Engineer: The target is a DNA binding HTH domain-containing protein from Marinomonas, possibly just one domain of it: MKAWLCGLGEEEYASVSSILTFVGVEHSTSLTAFQLPDFVVLGEAVQSFELDEMIPVVSLNQSIDIVNCSHNVWLAPLPWRSQLLSSILKEIKQLHTFPQTSGVNLNLHVRHLEALLIRQALVSTQGVVSKAAQNLQIQRTTLIEKMRRYNIDKSEF

The starting design is a 92-residue minibinder: SFMEEKRGAERLERLILRLMAQLEALIAALEAEDAADEEQGPPEGETEEEARRRMRRRRRRIRMLKSLLQEAKQARTNLMIELFIAGLRALQ

Backbone model:
């Protein structure tokens, strides 16, 4: 089991690392492109966090605001008792035994990329929609419909 | 299938990386314009107020492009996390 440690101060890291080492949980402060942690530990200084809703989060800050991920969050300020940590790890293991549905949602990622491309074109053309459409190699009417869909206003540029 | 999803995700990553490079180039170009204005001063015939408005518009565009660059970086990260999770499920 692997944990990503994010936003921890020196004393928090020392405590969390010692406890995770004792219970046999590998941990790192680095996230690599080919390694997905089983859960994340957020330091008390972290006031808000946004991550994939499939990754469980253990927050040392009880007042944290986690966007788009309300069901896989444990509020566990230090000091950690061994019984509490064991309960949390058991629940996290159960989530990984019964994984959430579906693989990569390419359609959502395509739409997000498209919105970014539209905004870049509008910045580059200072909000001139016809020039932005020409740069994107699409019809002006198509661009206007996509701007409505993504709630993009030319006056923002 | 997972292999089809992997191919599609890798294509999207390449497009996101291309967008990031374009954003970096645009930001660098606009920052170079700022440096040139500081060294050479405003063009002849431009009032002080006109110069301030032009510089404010350029600085605003730089901020917008930097925000888009951060969004593109997050989009790549989210895509790669989803692909990794999908890969783990395919191994089970």
């Amino acid at each position: 089991m692997k944990a990503w440690l994010c936003g921890l101060g020196e004393e928090e890291y020392a405590s969390v690392s010692s406890i995770l080492t004792f219970v046999g949980v590998e941990h790192s402060t680095s996230l690599t492109a080919f390694q997905l942690p089983d859960f994340v530990v957020l330091g008390e200084a972290v006031q808000s966090f946004e991550l994939d809703e499939m990754i469980p989060v253990v927050s040392l800050n009880q007042s944290i605001d986690i966007v788009n991920c309300s069901h896989n969050v444990w509020l566990a300020p230090l000091p950690w008792r061994s019984q509490l940590l064991s309960s949390i790890l058991k629940e996290i293991k159960q989530l990984h035994t019964f994984p959430q549905t579906s693989g990569v949602n390419l359609n959502l990622h395509v739409r997000h990329l498209e919105a970014l491309l539209i905004r870049q074109a509008l910045v580059s053309t200072q909000g001139v929609v016809s020039k932005a459409a020409q740069n994107l190699q699409i019809q002006r009417t198509t661009l206007i419909e996509k701007m409505r869909r993504y709630n993009i206003d030319k006056s923002e540029f | 299938s997972f292999m089809e999803e992997k191919r599609g995700a890798e294509r999207l990553e390449r497009l996101i990386l291309r967008l990031m490079a374009q954003l970096e180039a645009l930001i660098a170009a606009l920052e170079a314009e700022d440096a040139a204005d500081e060294e050479q001063g405003p063009p002849e015939g431009e009032t002080e107020e006109e110069a301030r408005r032009r510089m404010r518009r350029r600085r605003r565009r730089i901020r917008m492009l930097k925000s888009l660059l951060q969004e593109a970086k997050q989009a790549r990260t989210n895509l790669m996390i989803e692909l990794f999770i999908a890969g783990l499920r395919a191994l089970q």

Where do they meet?

Analyst: The structures and the changes in binding all come from computational prediction, with nothing measured in a lab. The binder lays two helices against a target helix that presents His109, Val110, Leu113, Leu116, Leu117, Arg119, Gln120 and Val123, a hydrophobic strip interspersed with polar groups. At either end, the target offers backbone hydrogen bonds, at Val104 and Asn105 and at Glu156. Every mutation is in the binder, and each variant is compared with its parent, the best design up to that point.

Engineer: Where does a variant with isoleucine in place of Leu68 and arginine in place of Thr77 land relative to the start?

Analyst: Above it in predicted binding, so it becomes the parent. Both sites are on the second helix. Leu68 lies against the target's Arg119 and Gln120, whereas Ile68 meets Leu116 and Arg119, and binder Glu71 gains a salt bridge to Arg119. Position 77 has no steady contact before or after. Isoleucine's branching near the backbone may suit this spot, but neither mutation can take the credit alone.

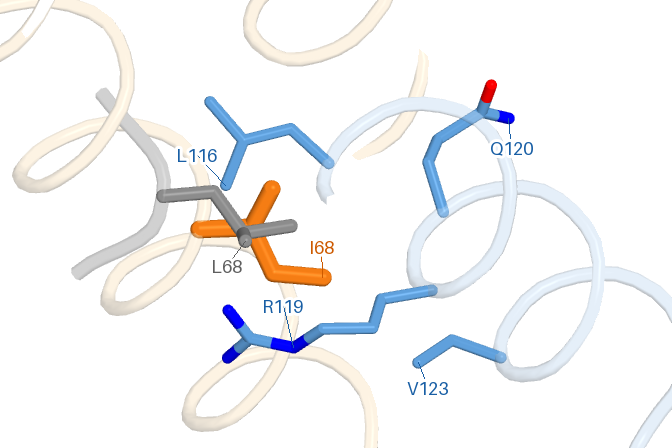
Isoleucine (orange) in place of Leu68 (gray), with target Leu116, Arg119, Gln120 and Val123 in blue. Throughout, dashed lines are the polar contacts of just the one model drawn; only those that persist from model to model count as bonds in the text.

Engineer: Would tyrosine in place of Ile68 help or hurt the interaction?

Analyst: Hurt, by the prediction. Tyrosine keeps the contacts with target Leu116 and Arg119 and adds Val123, but the binder shifts and its Glu71 loses the salt bridge. The ring may be too bulky to fit without disturbing its neighbours. Ile68 stays.

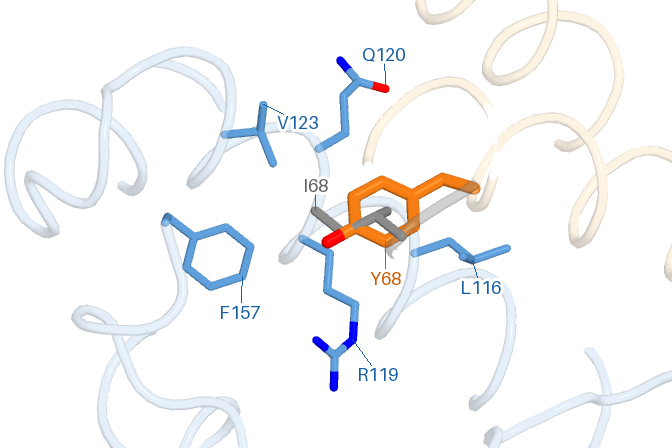
Tyrosine in place of Ile68, beside target Leu116, Arg119 and Val123.

Engineer: What would you expect from threonine in place of Leu79 together with tyrosine in place of Ile85?

Analyst: Expect much weaker binding, so neither is kept. On the second helix, Thr79 still touches target His109, as leucine does. Ile85 has no regular partner, while Tyr85 rests on the target's Leu89 and Lys93 and hydrogen bonds to that leucine's backbone. The binder moves, gaining contacts with target Leu36 but bringing its Glu13 close to target Asp38. That repulsion or the smaller side chain at 79 could outweigh the additions.

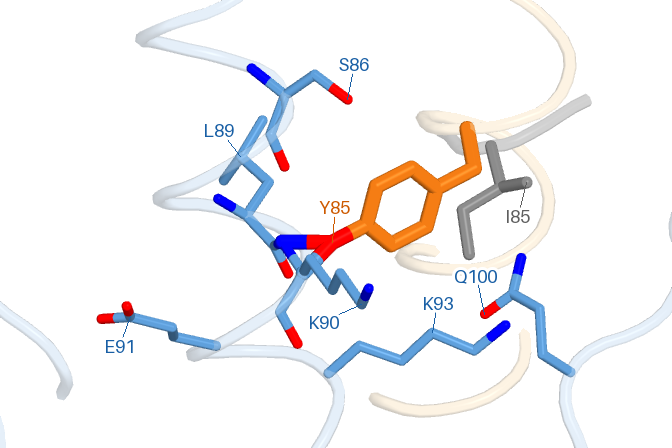
Tyrosine in place of Ile85, near target Leu89 and Lys93.

Engineer: Does binding rise with methionine in place of Ile68?

Analyst: No, it is predicted to fall. Methionine keeps target Arg119 but trades Leu116 for Val123, and as the binder resettles, its Met64 loses Val123. A long, flexible chain seems to fit here less well than compact isoleucine, which the parent retains.

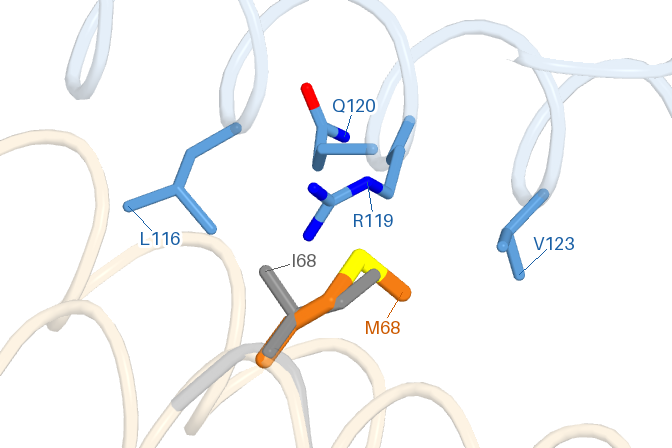
Methionine in place of Ile68, with target Leu116, Arg119 and Val123.

Engineer: How does arginine in place of Leu23 compare with the parent?

Analyst: It lands far below in the prediction and is dropped. Leu23, on the first helix, leans against target Gln120. The variant cannot be placed reliably on the target, so arginine's contacts are unknown. A long, charged side chain is plausibly hard to accommodate where leucine packs.

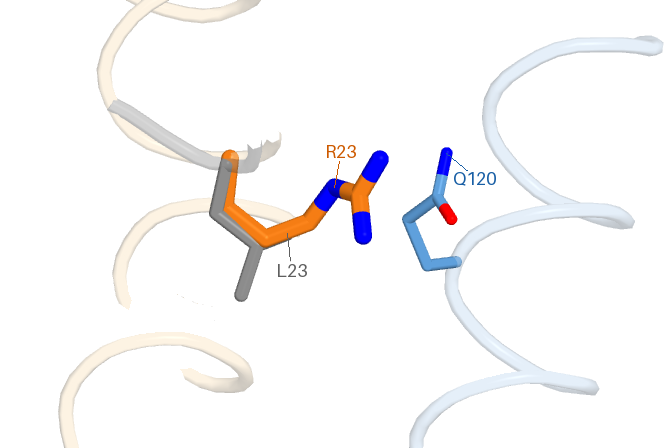
Arginine in place of Leu23, overlaid on the parent's pose beside target Gln120.

Engineer: Would proline in place of Leu12 and arginine in place of Glu71 help or hurt?

Analyst: Hurt badly, as modelled, and the parent stands. Leu12 covers target His109 and Val110, while Glu71 touches Leu116 and pairs with Arg119. No trustworthy arrangement emerges for the variant. Proline could disrupt the first helix, and arginine on the second could turn attraction into repulsion. Either might be enough.

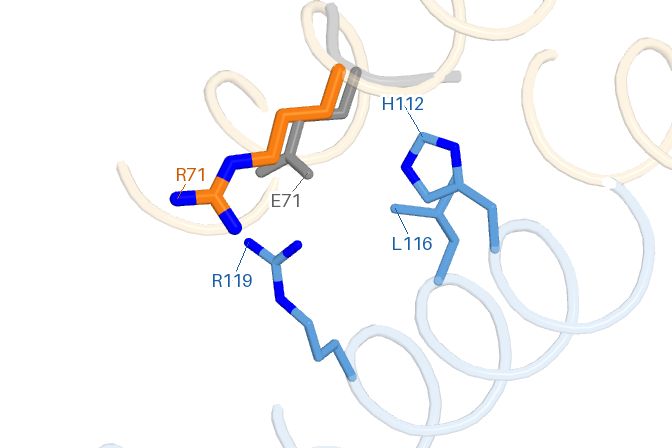
Arginine in place of Glu71, overlaid on the parent's pose near target His112, Leu116 and Arg119.

Engineer: What should I expect with valine in place of Arg61 and lysine in place of Ala86?

Analyst: Expect weaker binding, likely, so the pair is set aside. They lie far apart along the second helix. Val61 keeps arginine's contact with target Val123 but loses Gln126. Ala86 only grazes target Gly103 and Val104, whereas Lys86 lies on Gly103 and hydrogen bonds to the Ser102 backbone. The binder also shifts, and the cost cannot be assigned to either mutation.

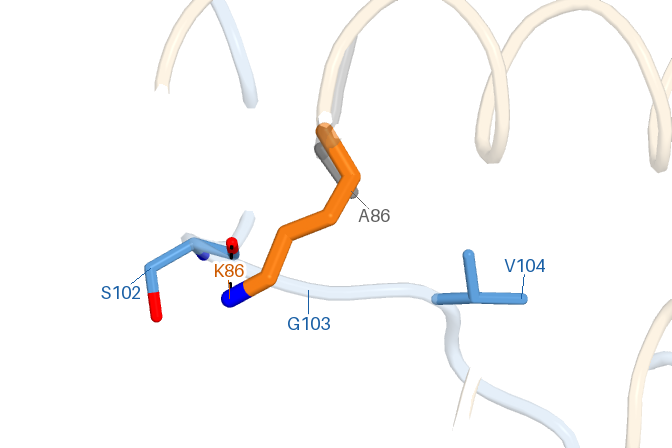
Lysine in place of Ala86, by target Ser102, Gly103 and Val104.

Engineer: Does binding rise with methionine in place of Gln74 and lysine in place of Leu79?

Analyst: No, computed binding falls steeply, and neither carries forward. Gln74, on the second helix, has no lasting contact, while Leu79 sits against target His109. The variant's placement is too uncertain to read. I suspect the charge introduced at a packing position, though the mutations come together.

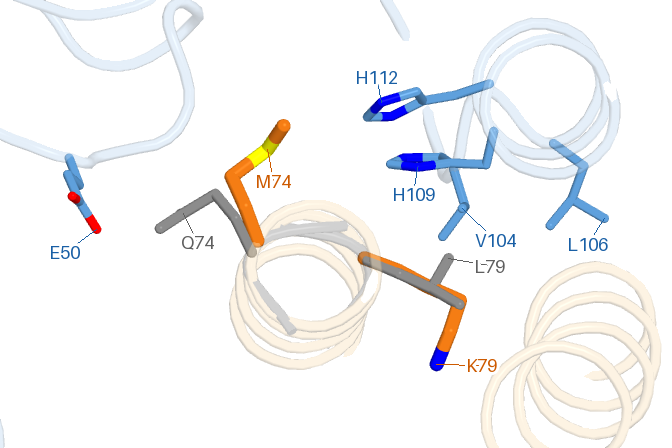
Methionine in place of Gln74 and lysine in place of Leu79, overlaid on the parent's pose with target Val104, Leu106, His109 and His112.

Engineer: Where does lysine in place of Arg60 land?

Analyst: On par in predicted binding, leaving the parent unchanged. Arg60 reaches from the second helix to hydrogen bond with the backbone of target Glu156, which lysine only brushes. That bond appears dispensable, at least while the positive charge remains.

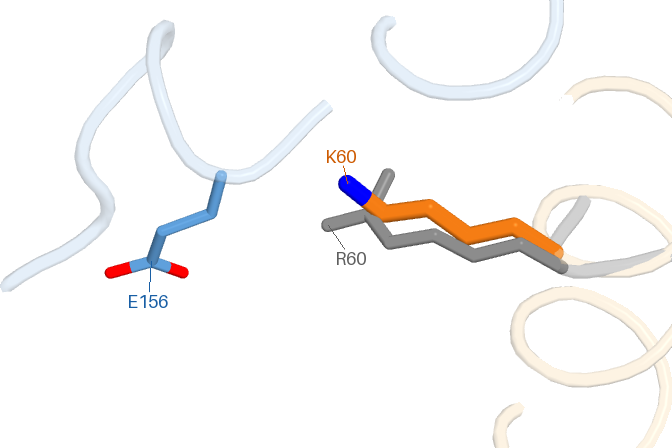
Lysine in place of Arg60, next to target Glu156.

Engineer: Would phenylalanine in place of Leu88 help or hurt?

Analyst: Neither, really, according to the prediction, and Leu88 stays. The binder moves, but neither side chain engages the target consistently from this spot near the end of the second helix. The larger ring apparently has nothing to grip.

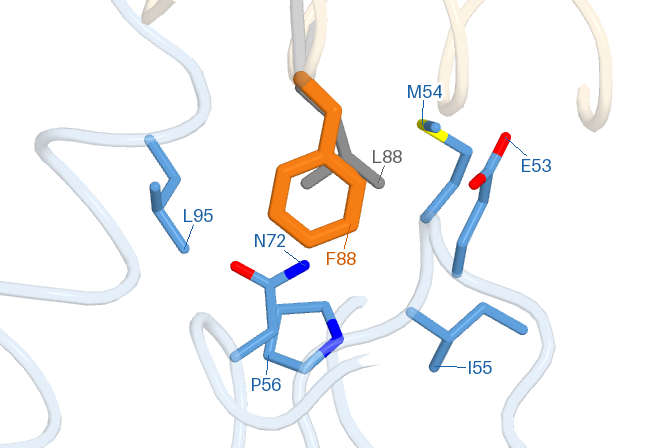
Phenylalanine in place of Leu88, with target Met54, Ile55, Pro56 and Leu95.

Engineer: What would you expect from alanine in place of Lys6 and arginine in place of Met64?

Analyst: Expect weaker binding, so both are discarded. Position 6, on the first helix, has no steady partner in either form. On the second, Arg64 preserves methionine's packing with target Val123 and Phe157 and adds hydrogen bonds to the Glu156 and Phe157 backbone. However, the binder shifts and its Arg60 loses its own bond to Glu156. The new bonds may not repay the cost of putting a charge against hydrophobic residues.

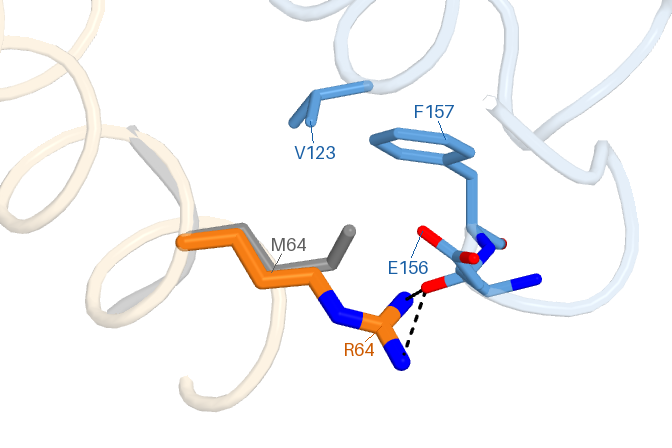
Arginine in place of Met64, among target Val123, Glu156 and Phe157.

Engineer: Does binding rise with aspartate in place of Ile68 and serine in place of Glu82?

Analyst: No, it is predicted to drop sharply, and the parent holds. Ile68 packs against target Leu116 and Arg119, and Glu82, further along the same helix, hydrogen bonds to target His109 and the Asn105 backbone. The variant yields no dependable complex. Aspartate gives up hydrophobic surface and serine is probably too short for those bonds, so both may contribute.

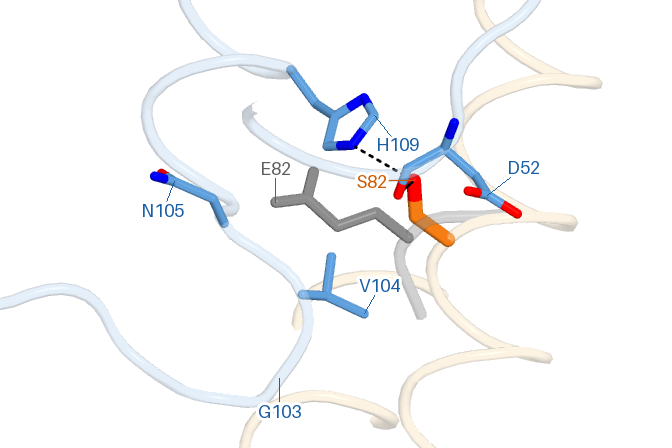
Serine in place of Glu82, near target Val104, Asn105 and His109.

Engineer: Where does glycine in place of Leu15 land relative to the parent?

Analyst: Above it in predicted binding, making it the new parent. Leu15, on the first helix, rests on target Leu113, which glycine scarcely reaches. The binder repositions, and its Arg89 gains a hydrogen bond to the backbone of target Thr101. Glycine usually costs both packing and helix stability, so the local contacts don't explain the gain. Removing bulk may let the binder settle better elsewhere.

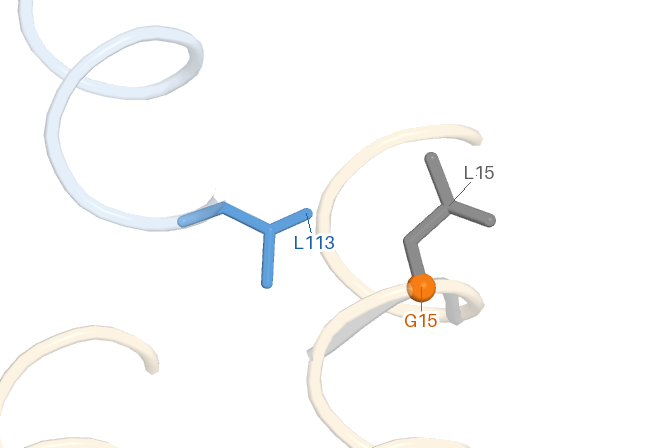
Glycine in place of Leu15, opposite target Leu113.

Engineer: Would histidine in place of Ile68 and asparagine in place of Arg89 help or hurt?

Analyst: Hurt a great deal, in the prediction, so neither is adopted. Ile68 supplies packing on target Leu116 and Arg119. Arg89, late in the second helix, bonds to target Thr101, though it also sits near the like charge of Lys93. The new contacts cannot be read with confidence. A polar ring at 68 is a plausible cause, given the other substitutions there, but losing Arg89 may matter too.

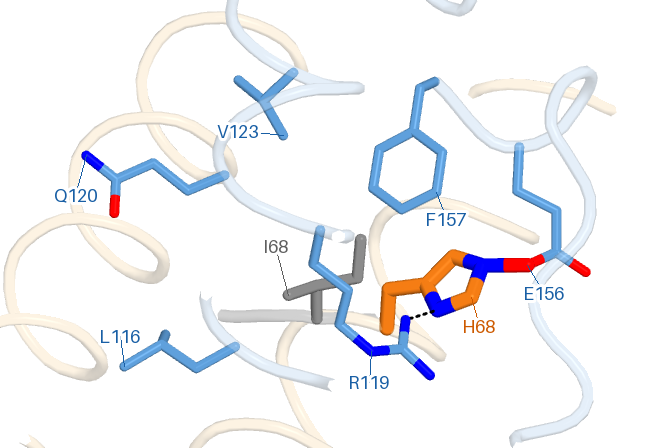
Histidine in place of Ile68, with target Leu116, Arg119, Gln120 and Val123.

Engineer: What would you expect from phenylalanine in place of Leu65 and valine in place of Gln74?

Analyst: Expect stronger binding, probably, and both pass into the parent. On the second helix, Leu65 touches target Val123, while Phe65 spans Val123 and Ser124. Position 74 still has no steady contact. Elsewhere, binder Phe2 and Phe84 pick up target Phe22 and Leu20 respectively, and binder Glu13 bonds to the backbone of target Met1, although binder Arg61 lets go of Gln126. The broader ring may cover the surface better, but valine's share is unknown.

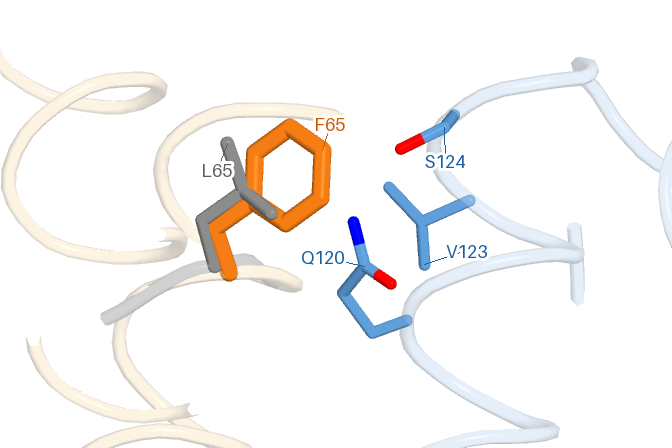
Phenylalanine in place of Leu65, beside target Gln120, Val123 and Ser124.

Engineer: Does binding rise with asparagine in place of Leu79?

Analyst: No, modelled binding falls a long way, and Leu79 stays. Leucine packs against target His109, and with asparagine there is no reliable placement to inspect. This mutation comes alone, so it implicates position 79 directly. A need for hydrophobic bulk here would also fit the threonine and lysine variants.

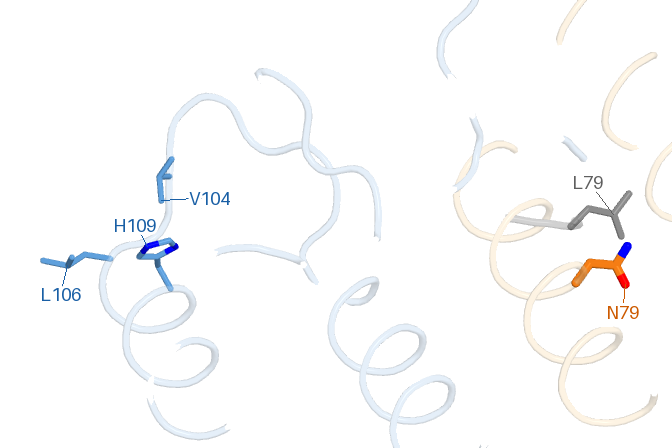
Asparagine in place of Leu79, near target Val104, Leu106 and His109.

Engineer: Where does a variant with glutamine in place of Glu5 and serine in place of Ala75 land?

Analyst: Level with the parent, as computed, so it isn't carried forward. On the first helix, Glu5 hydrogen bonds to the backbone of target Val104, while Gln5 merely skims Val104 and Leu106. On the second, Ala75 lightly touches target His109 and His112, and Ser75 hydrogen bonds to His112. The changes may cancel, or neither may matter much.

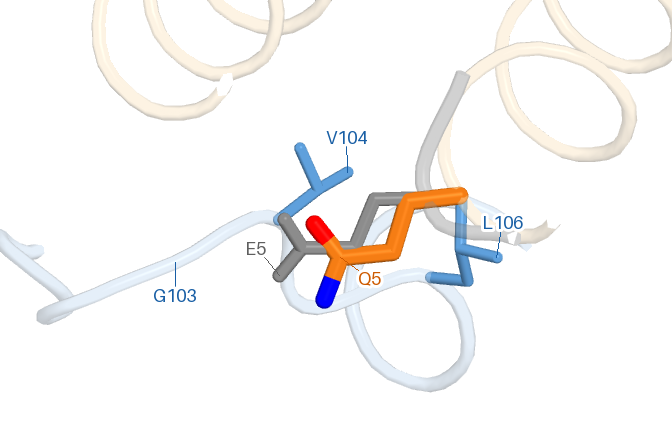
Glutamine in place of Glu5, by target Gly103, Val104 and Leu106.

Engineer: Which design comes out best overall?

Analyst: The one carrying Gly15, Phe65, Ile68, Val74 and Arg77, which has a confidently modelled interface and is predicted to bind far better than the start: SFMEEKRGAERLERGILRLMAQLEALIAALEAEDAADEEQGPPEGETEEEARRRMRRRRRRIRMFKSILQEAKVARRNLMIELFIAGLRALQ

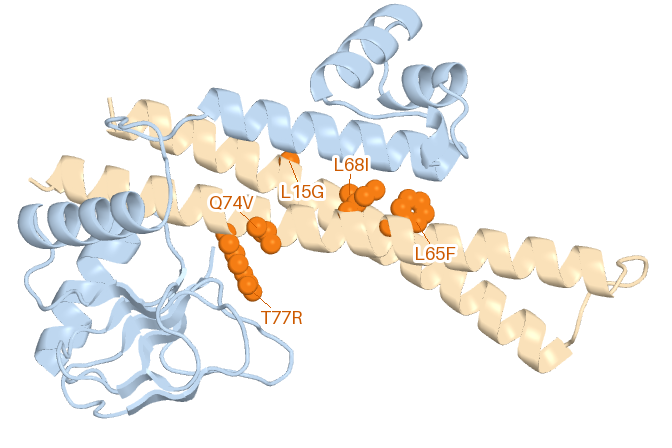
The whole final complex, with the target pale blue, the binder pale orange and the side chains that differ from the start as orange spheres.

Engineer: So what does this target want from a binder?

Analyst: The predictions favor hydrophobic coverage of the target helix from His109 to Ser124. The binder's first helix supplies Leu12, Ile16, Leu19, Leu23 and Leu26, and its second supplies Met64, Phe65, Ile68 and Leu79. Single mutations give the clearest evidence: leucine over arginine at 23, leucine over asparagine at 79, and isoleucine over tyrosine or methionine at 68. Position 15 does better with glycine than leucine, while the support for an aromatic ring at 65 comes only from a paired change.

Polar contacts border that strip, with binder Glu71 pairing with target Arg119 and binder Glu82 bonding to target Asn105 and His109. In the final model, binder Arg76 and Arg77 also pair with target Asp38, and binder Phe2, Phe84 and Leu91 cover a second hydrophobic patch around target Leu20 and Phe22, though no variant isolates their value.

The predictions argue against charged or polar side chains at the main packing positions and against extra length or bulk at 68. Paired changes also caution against proline at 12, a reversed charge at 71 and a short side chain at 82. They favor preserving the fit along the target helix over adding hydrogen bonds, since several variants gain such bonds and still lose predicted binding.